# Designing a minibinder against a putative restriction endonuclease domain

The target is a putative restriction endonuclease domain-containing protein from Nostocales.

Target sequence: MIAIPQKNPKMTVQEYMAWEPQQDIRYEYVNGKIFAMTGGTIPHNDIALNLYTALRPHLRSRGCRVKVSDVKVQVTPNSPYYYPDLIVSCDPQDLKAHKFIQYPRIIVEVLSRGTSARDRGEKLSDYSDGATNQAENKTVQRI

Starting binder: MIRVAFYNDDDEPTLYDLDGDLTEAIEFVIEREDEFDDGTAELYDSDGERLARLRFRRRRRRR

The predicted pose of the binder on its target:
Amino acid sequence: MIAIPQKNPKMTVQEYMAWEPQQDIRYEYVNGKIFAMTGGTIPHNDIALNLYTALRPHLRSRGCRVKVSDVKVQVTPNSPYYYPDLIVSCDPQDLKAHKFIQYPRIIVEVLSRGTSARDRGEKLSDYSDGATNQAENKTVQRI
Amino acid sequence: MIRVAFYNDDDEPTLYDLDGDLTEAIEFVIEREDEFDDGTAELYDSDGERLARLRFRRRRRRR
Repeated sequence: MIAIPQKNPKMTVQEYMAWEPQQDIRYEYVNGKIFAMTGGTIPHNDIALNLYTALRPHLRSRGCRVKVSDVKVQVTPNSPYYYPDLIVSCDPQDLKAHKFIQYPRIIVEVLSRGTSARDRGEKLSDYSDGATNQAENKTVQRI
Repeated sequence: MIRVAFYNDDDEPTLYDLDGDLTEAIEFVIEREDEFDDGTAELYDSDGERLARLRFRRRRRRR
């Protein structure tokens, strides 16, 4: 999925939650700003479905549910709210959830580059408040 | 080849080079998720382009 920034006044979480269901498309929410989601590409969709197919049997046996596409995640109550490509939740409260996943165990974001990725802006990088540093000179282990 | 970088809290990342495809690399990461309480894994191709990102949330605490 591709998020496109919107130039809007800051919106509270409560305003976002009331406003988004009325829209024709989905929006992510980060620190008072909303970002329109556009559809993904066919290759991006294929990757997510292949992951679902490969992962579901193993994760289901552990009491976990795998979600793909169009499922909202609350990272914290205040911000952000995302639509990741794949979500794993093992929490009983999420088994009954209707609106969003609150306790994801694993969030997977598949990034497209090649045929359909050229128009993408920078993905939202704040899943953990800027902890996305790329390390160099770290020990490499091969399997 | 896919390079996996594990970031766990404030520690330096741990790097792995894997021979499989992206799906196999993500499976590798998920199989090791119990080794990390919280953390992020980023996957890169051989050109250094980011292919995927995974975030692990801490399990609910036991009594």

Every structure and outcome here is a computed prediction, not a lab measurement.

## Trial 1: P13D+Y16F

With P13D+Y16F, predicted binding is preserved. Binder loop position 13 makes no steady target contact with either residue. On the binder's second strand, F16 gives up the packing Y16 had against the target's I143, apparently at little cost. The starting design remains the current lead.

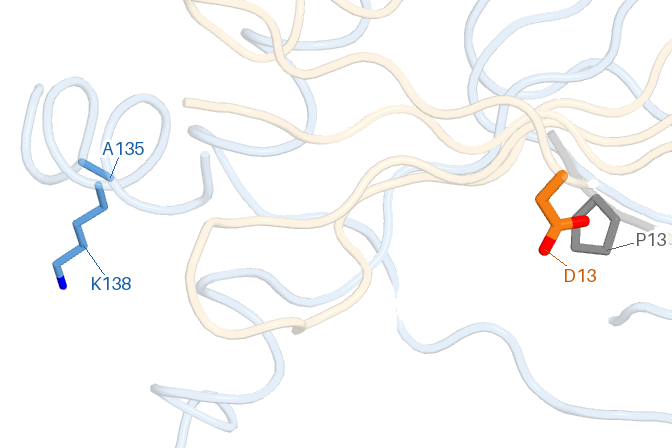
P13D near the target's A135 and K138, with the old side chain gray, the new one orange and target residues blue. Here and below, any dashes link polar atoms that lie close in one sampled model; the text follows the consensus of the predictions, so the two can differ.

## Trial 2: I30T+D34E+Y44L+R53E

The I30T+D34E+Y44L+R53E variant is predicted to bind worse. On the binder's helix, T30 trades the target's I106 for L59 and brings a hydroxyl into a greasy patch. E34 keeps its negative charge but loses D34's salt bridges to the target's R62 and R105. Either could hurt. E53 retains its backbone hydrogen bond, and position 44 stays off the interface. The swaps are dropped.

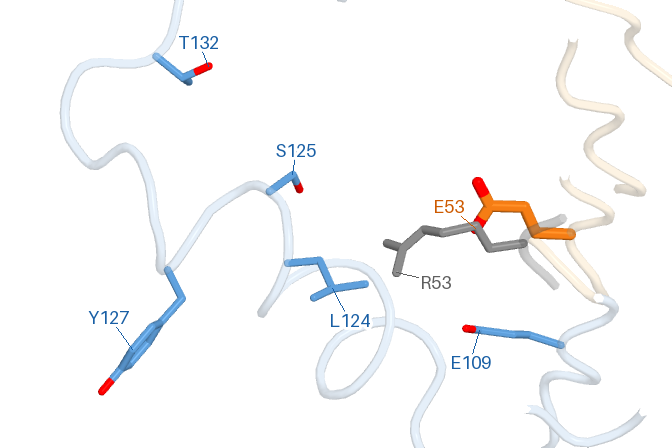
R53E with the target's E109, L124, Y127 and nearby residues.

## Trial 3: Y16F+I30V

Given Y16F+I30V, the binder is predicted to bind more readily. The pose shifts, and the smaller V30 keeps the target's L55 and I106 while reaching L59. Binder E27 also settles against that L55, though D34 loses its bridge to the target's R105. Since Y16F was part of a neutral pair earlier, a better hydrophobic fit at 30 is the likelier explanation. This becomes the current lead.

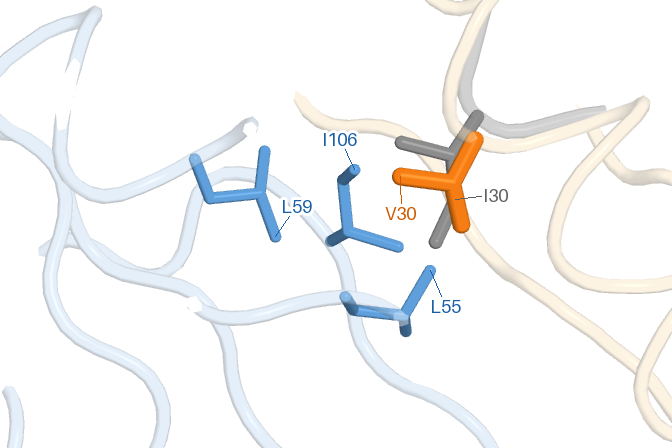
I30V among the target's L55, L59 and I106.

## Trial 4: E33L+D34A+D37N+R53I

The modelled interaction of E33L+D34A+D37N+R53I is far weaker than the current lead's. Binder E33 had paired with the target's R62 and R105, and D34 with R62. Their uncharged replacements cannot, and N37 removes another nearby acid. I53 adds packing on the target's L111, but stripping the partners from those arginines plausibly outweighs it. None of this is kept.

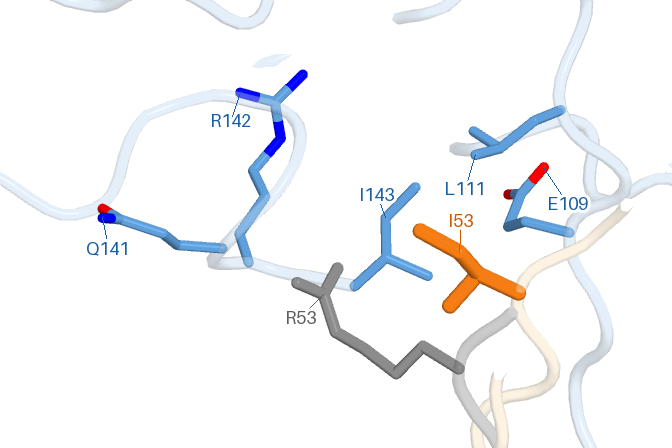
R53I with the target's E109, L111 and residues 141 to 143.

## Trial 5: R55F+R57F

R55F+R57F enhances predicted binding. These binder positions lie on and just past the fourth strand, which pairs with a target strand. The arginines offered backbone hydrogen bonds to the target's I107 and R105. The phenylalanines keep those bonds and add packing: F55 on the target's I107, L124 and Y127, and F57 on P104, R105, I107 and Y127. Covering this largely nonpolar surface probably explains the gain, and both swaps join the current lead.

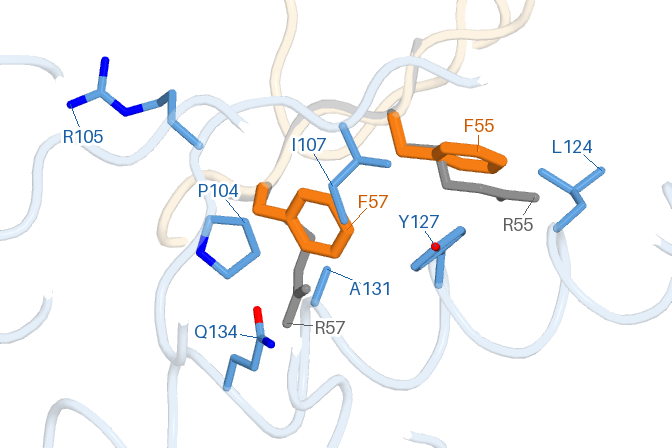
R55F and R57F, with the old binder laid onto the new pose, near the target's P104, R105, I107, L124 and Y127.

## Trial 6: E33A+D38G+R50K+R61W

The E33A+D38G+R50K+R61W variant is predicted to bind about equally. Binder A33 loses its salt bridges, but D34 picks up the target's R105, which may compensate. In the binder's loops, K50 still packs on the target's L111, W61 finds C90, and position 38 makes no steady contact. The current lead stands.

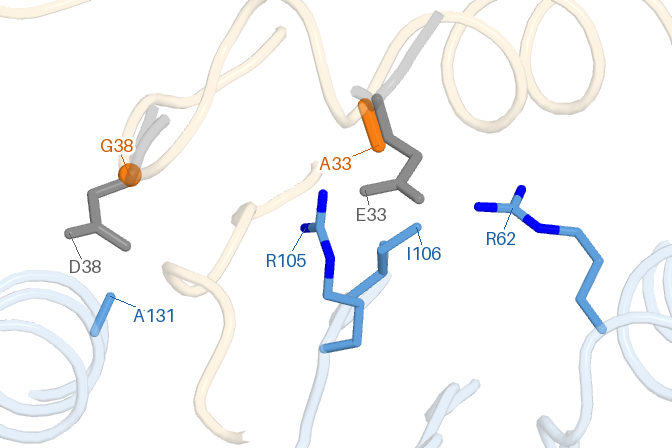
E33A and D38G with the target's R62, R105, I106 and A131.

## Trial 7: L22T+R53K+F55Y+F57Y

Carrying L22T+R53K+F55Y+F57Y, the binder is expected to bind less readily. The tyrosines keep most of the ring packing and add hydrogen bonds to the target's backbone at L124 and Y127. However, T22 on the binder's helix only grazes the target's I47, where leucine packed, and K53 exchanges contact with the target's R120 for L124. The new hydrogen bonds seem not to cover the losses, so the set is discarded.

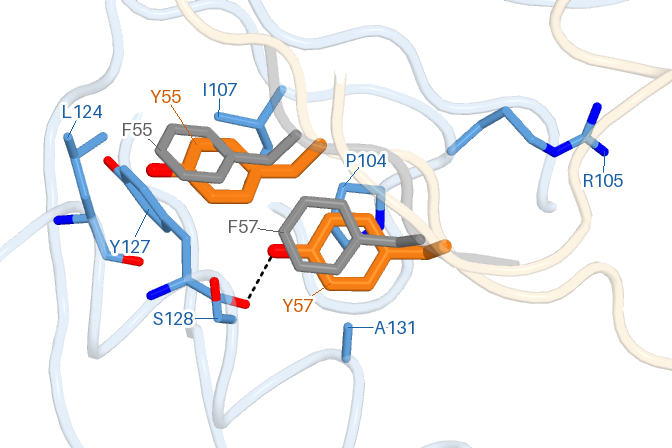
F57Y and F55Y with target residues including I107, L124, Y127 and A131.

## Trial 8: D9P+T23V+E31R+R50L

The D9P+T23V+E31R+R50L interaction is predicted to gain strength. On the binder's helix, V23 replaces a hydroxyl with a methyl and adds the target's N50 to its contact with L51. R31 hydrogen bonds to the target's H58, where E31 made no steady contact. Binder L50 still packs on the target's L111, without putting a positive charge beside R120. P9 only brushes the target. Several swaps could be helping, and all enter the current lead.

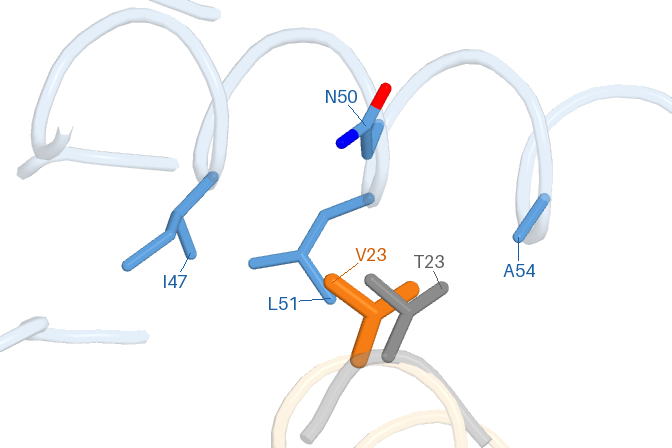
T23V beside the target's I47, N50, L51 and A54.

## Trial 9: D34M+F36A+Y44F+A52M

With D34M+F36A+Y44F+A52M, predicted binding is diminished. Binder M34 leans on the target's R62 but cannot form a salt bridge. On the pairing strand, the bulkier M52 reaches the target's L51 and V108, while binder V23 and E27 lose their packing as the pose shifts. The methionine may be wedging the helix aside. Positions 36 and 44 make no steady target contact, and the current lead is unchanged.

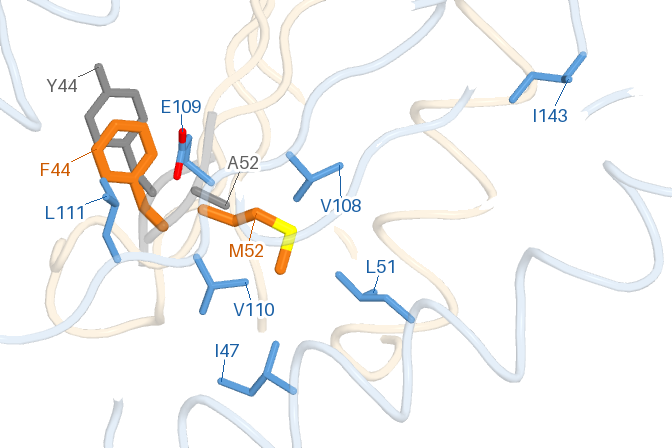
A52M and Y44F with target residues including L51, V108 and I143.

## Trial 10: Y7A+E27V+D38M+F57S

Y7A+E27V+D38M+F57S is expected to bind about as well as the current lead. Binder S57 gives up the ring's broad packing, but keeps the backbone pairing with the target's R105 and hydrogen bonds to the backbone of P104. V27 still rests on the target's L55, A7 loses I143, and M38 makes only glancing contact. The ring at 57 appears dispensable in this combination, which is not adopted.

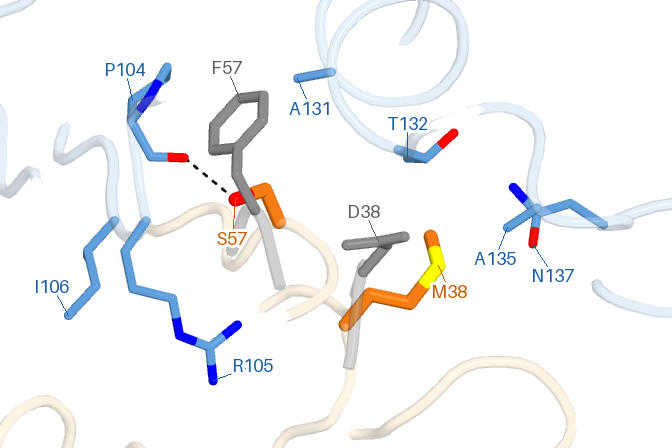
F57S and D38M with target residues including P104, R105, A131 and T132.

## Trial 11: E27R+E33A

With E27R+E33A, the binder is modelled to bind as before. R27 packs on the target's A54 as well as L55. A33 again loses the bridges to the target's R62 and R105, while binder D45 gains one to R113. E33 thus looks replaceable, at least with D34 present. The current lead stays.

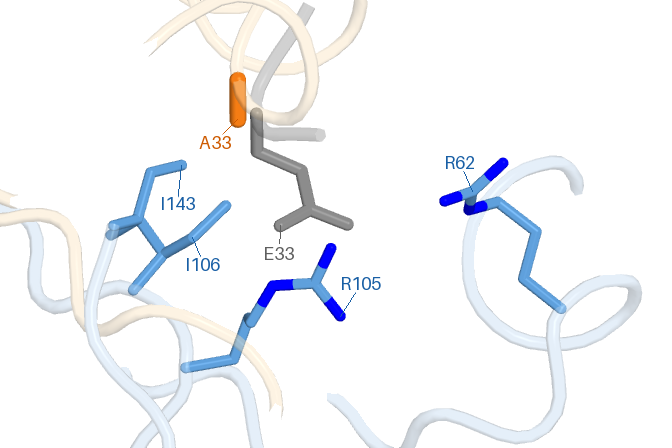
E33A with the target's R62, R105, I106 and I143.

## Trial 12: P9D+V23I+F55R+F57R

The P9D+V23I+F55R+F57R interaction keeps roughly the current lead's predicted strength. Restoring the binder's arginines removes the aromatic packing that arrived in trial 5, though the backbone bonds survive and R55 hydrogen bonds to the target's Y82. I23 touches the same residues as valine, and D9 makes no steady contact. The contacts don't fully explain the tie, and the rings' value may depend on context. The swaps are set aside.

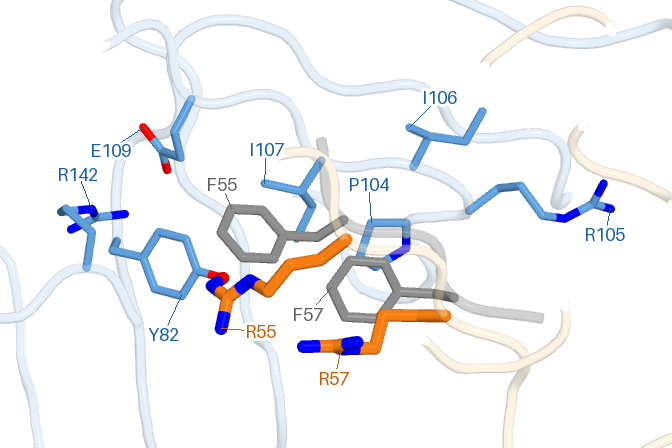
F55R and F57R with target residues including Y82, R105 and I107.

## Trial 13: D10Y+E24D+T40V+R53Y

D10Y+E24D+T40V+R53Y enhances computed binding. On the binder's pairing strand, Y53 keeps the backbone bond to the target's E109 and spreads across E109, L111, R120, L124 and Y127. V40, on the neighboring strand, packs on the target's L124, which threonine only grazed. Binder E42 also gains a salt bridge to the target's R120. Positions 10 and 24 make no steady contact, so Y53 and V40 are the likely contributors. This is the new current lead.

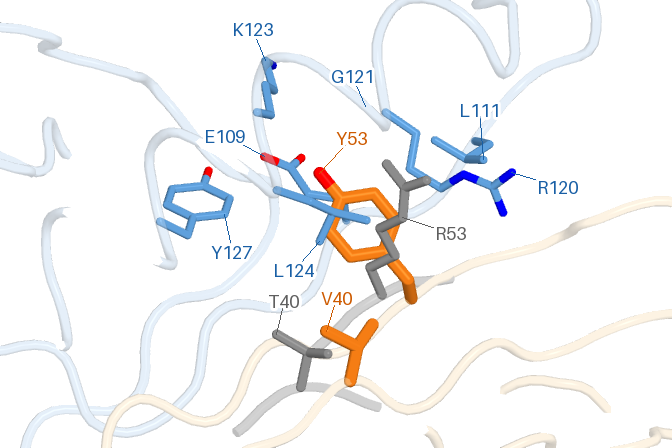
R53Y and T40V with target residues including E109, L111, R120, L124 and Y127.

## Trial 14: Y53F+F55L

The Y53F+F55L variant is predicted to bind worse. Without the hydroxyl, binder F53 no longer reaches the target's R120 or Y127. Binder L55 keeps Y127 and gains I107, but loses the target's S128 and A131. Both smaller side chains cover less of the target's helix, a plausible cause. Neither is kept.

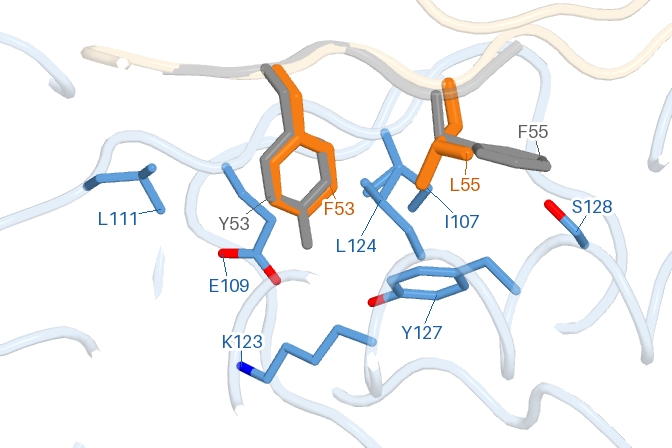
Y53F and F55L with target residues including L111, L124, Y127 and S128.

## Trial 15: E12P+F55W

Given E12P+F55W, the binder is predicted to bind less readily. W55 touches the same target residues as phenylalanine, Y127, S128 and A131, so its bulk reaches nothing new. Loop position 12 stays off the interface. Binder E42 and L50 both lose the target's R120, which may matter, though the contacts don't show which swap is responsible. The current lead holds.

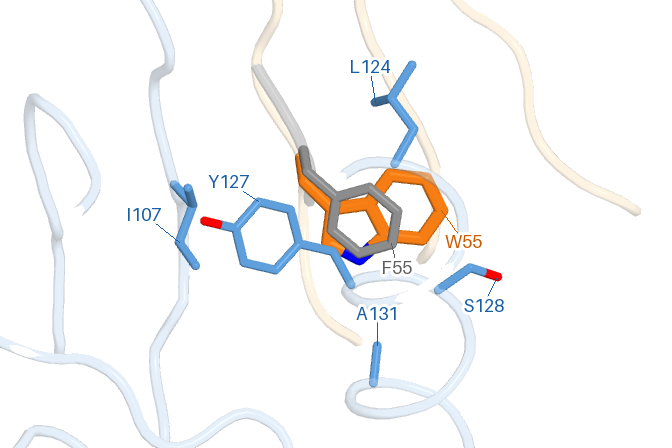
F55W with the target's I107, L124, Y127, S128 and A131.

## Trial 16: V23A+E49Q+L51Y+R58E

The V23A+E49Q+L51Y+R58E interaction is predicted to be far weaker. Binder A23 loses the target's N50 and scarcely reaches its L51, and E42 loses its bridge to the target's R120. Binder Y51 keeps its backbone bond to the target's L111, Q49 makes no steady contact, and E58 removes a like-charge pairing with the target's R105. Lost helix packing is a reasonable suspect, but hardly explains so large a drop. The set is dropped.

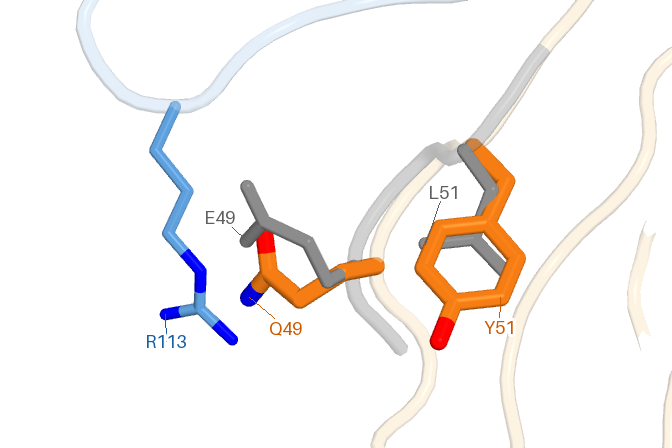
L51Y and E49Q with the target's R113.

## What this target wants

The best design comes from trial 13 and also carries the swaps from trials 3, 5 and 8. Its predicted binding is far better than the starting binder's, with a confidently modelled interface.

Final binder: MIRVAFYNPYDEPTLFDLDGDLVDAIEFVVRREDEFDDGVAELYDSDGELLAYLFFFRRRRRR

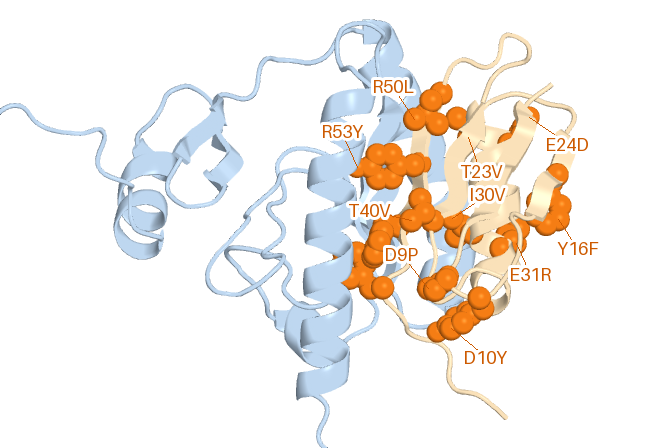
The final complex, target pale blue and binder pale orange, with side chains that differ from the start as orange spheres.

The predictions favor a binder strand whose backbone, at positions 51, 53, 55 and 57, pairs with the target's L111, E109, I107 and R105. Tyrosine at binder position 53 and phenylalanine at 55 cover the adjacent target helix, supported by V40 and L50, while E42 pairs with the target's R120. Phenylalanine also suits 57, though some combinations tolerate its loss, and even that of F55.

On the binder's helix, they favor leucine at 22 and compact hydrophobic residues at 23 and 30, facing the target's I47, L51, L55 and L59. Aspartate at binder position 34 meets the target's R62 and looks harder to replace than E33.

They disfavor combinations that remove D34, put threonine at binder position 22 or 30, shrink 23 to alanine, enlarge 52 to methionine, or put leucine, tyrosine or tryptophan at 55. Every trial changes several residues, so these preferences for single positions remain inferences.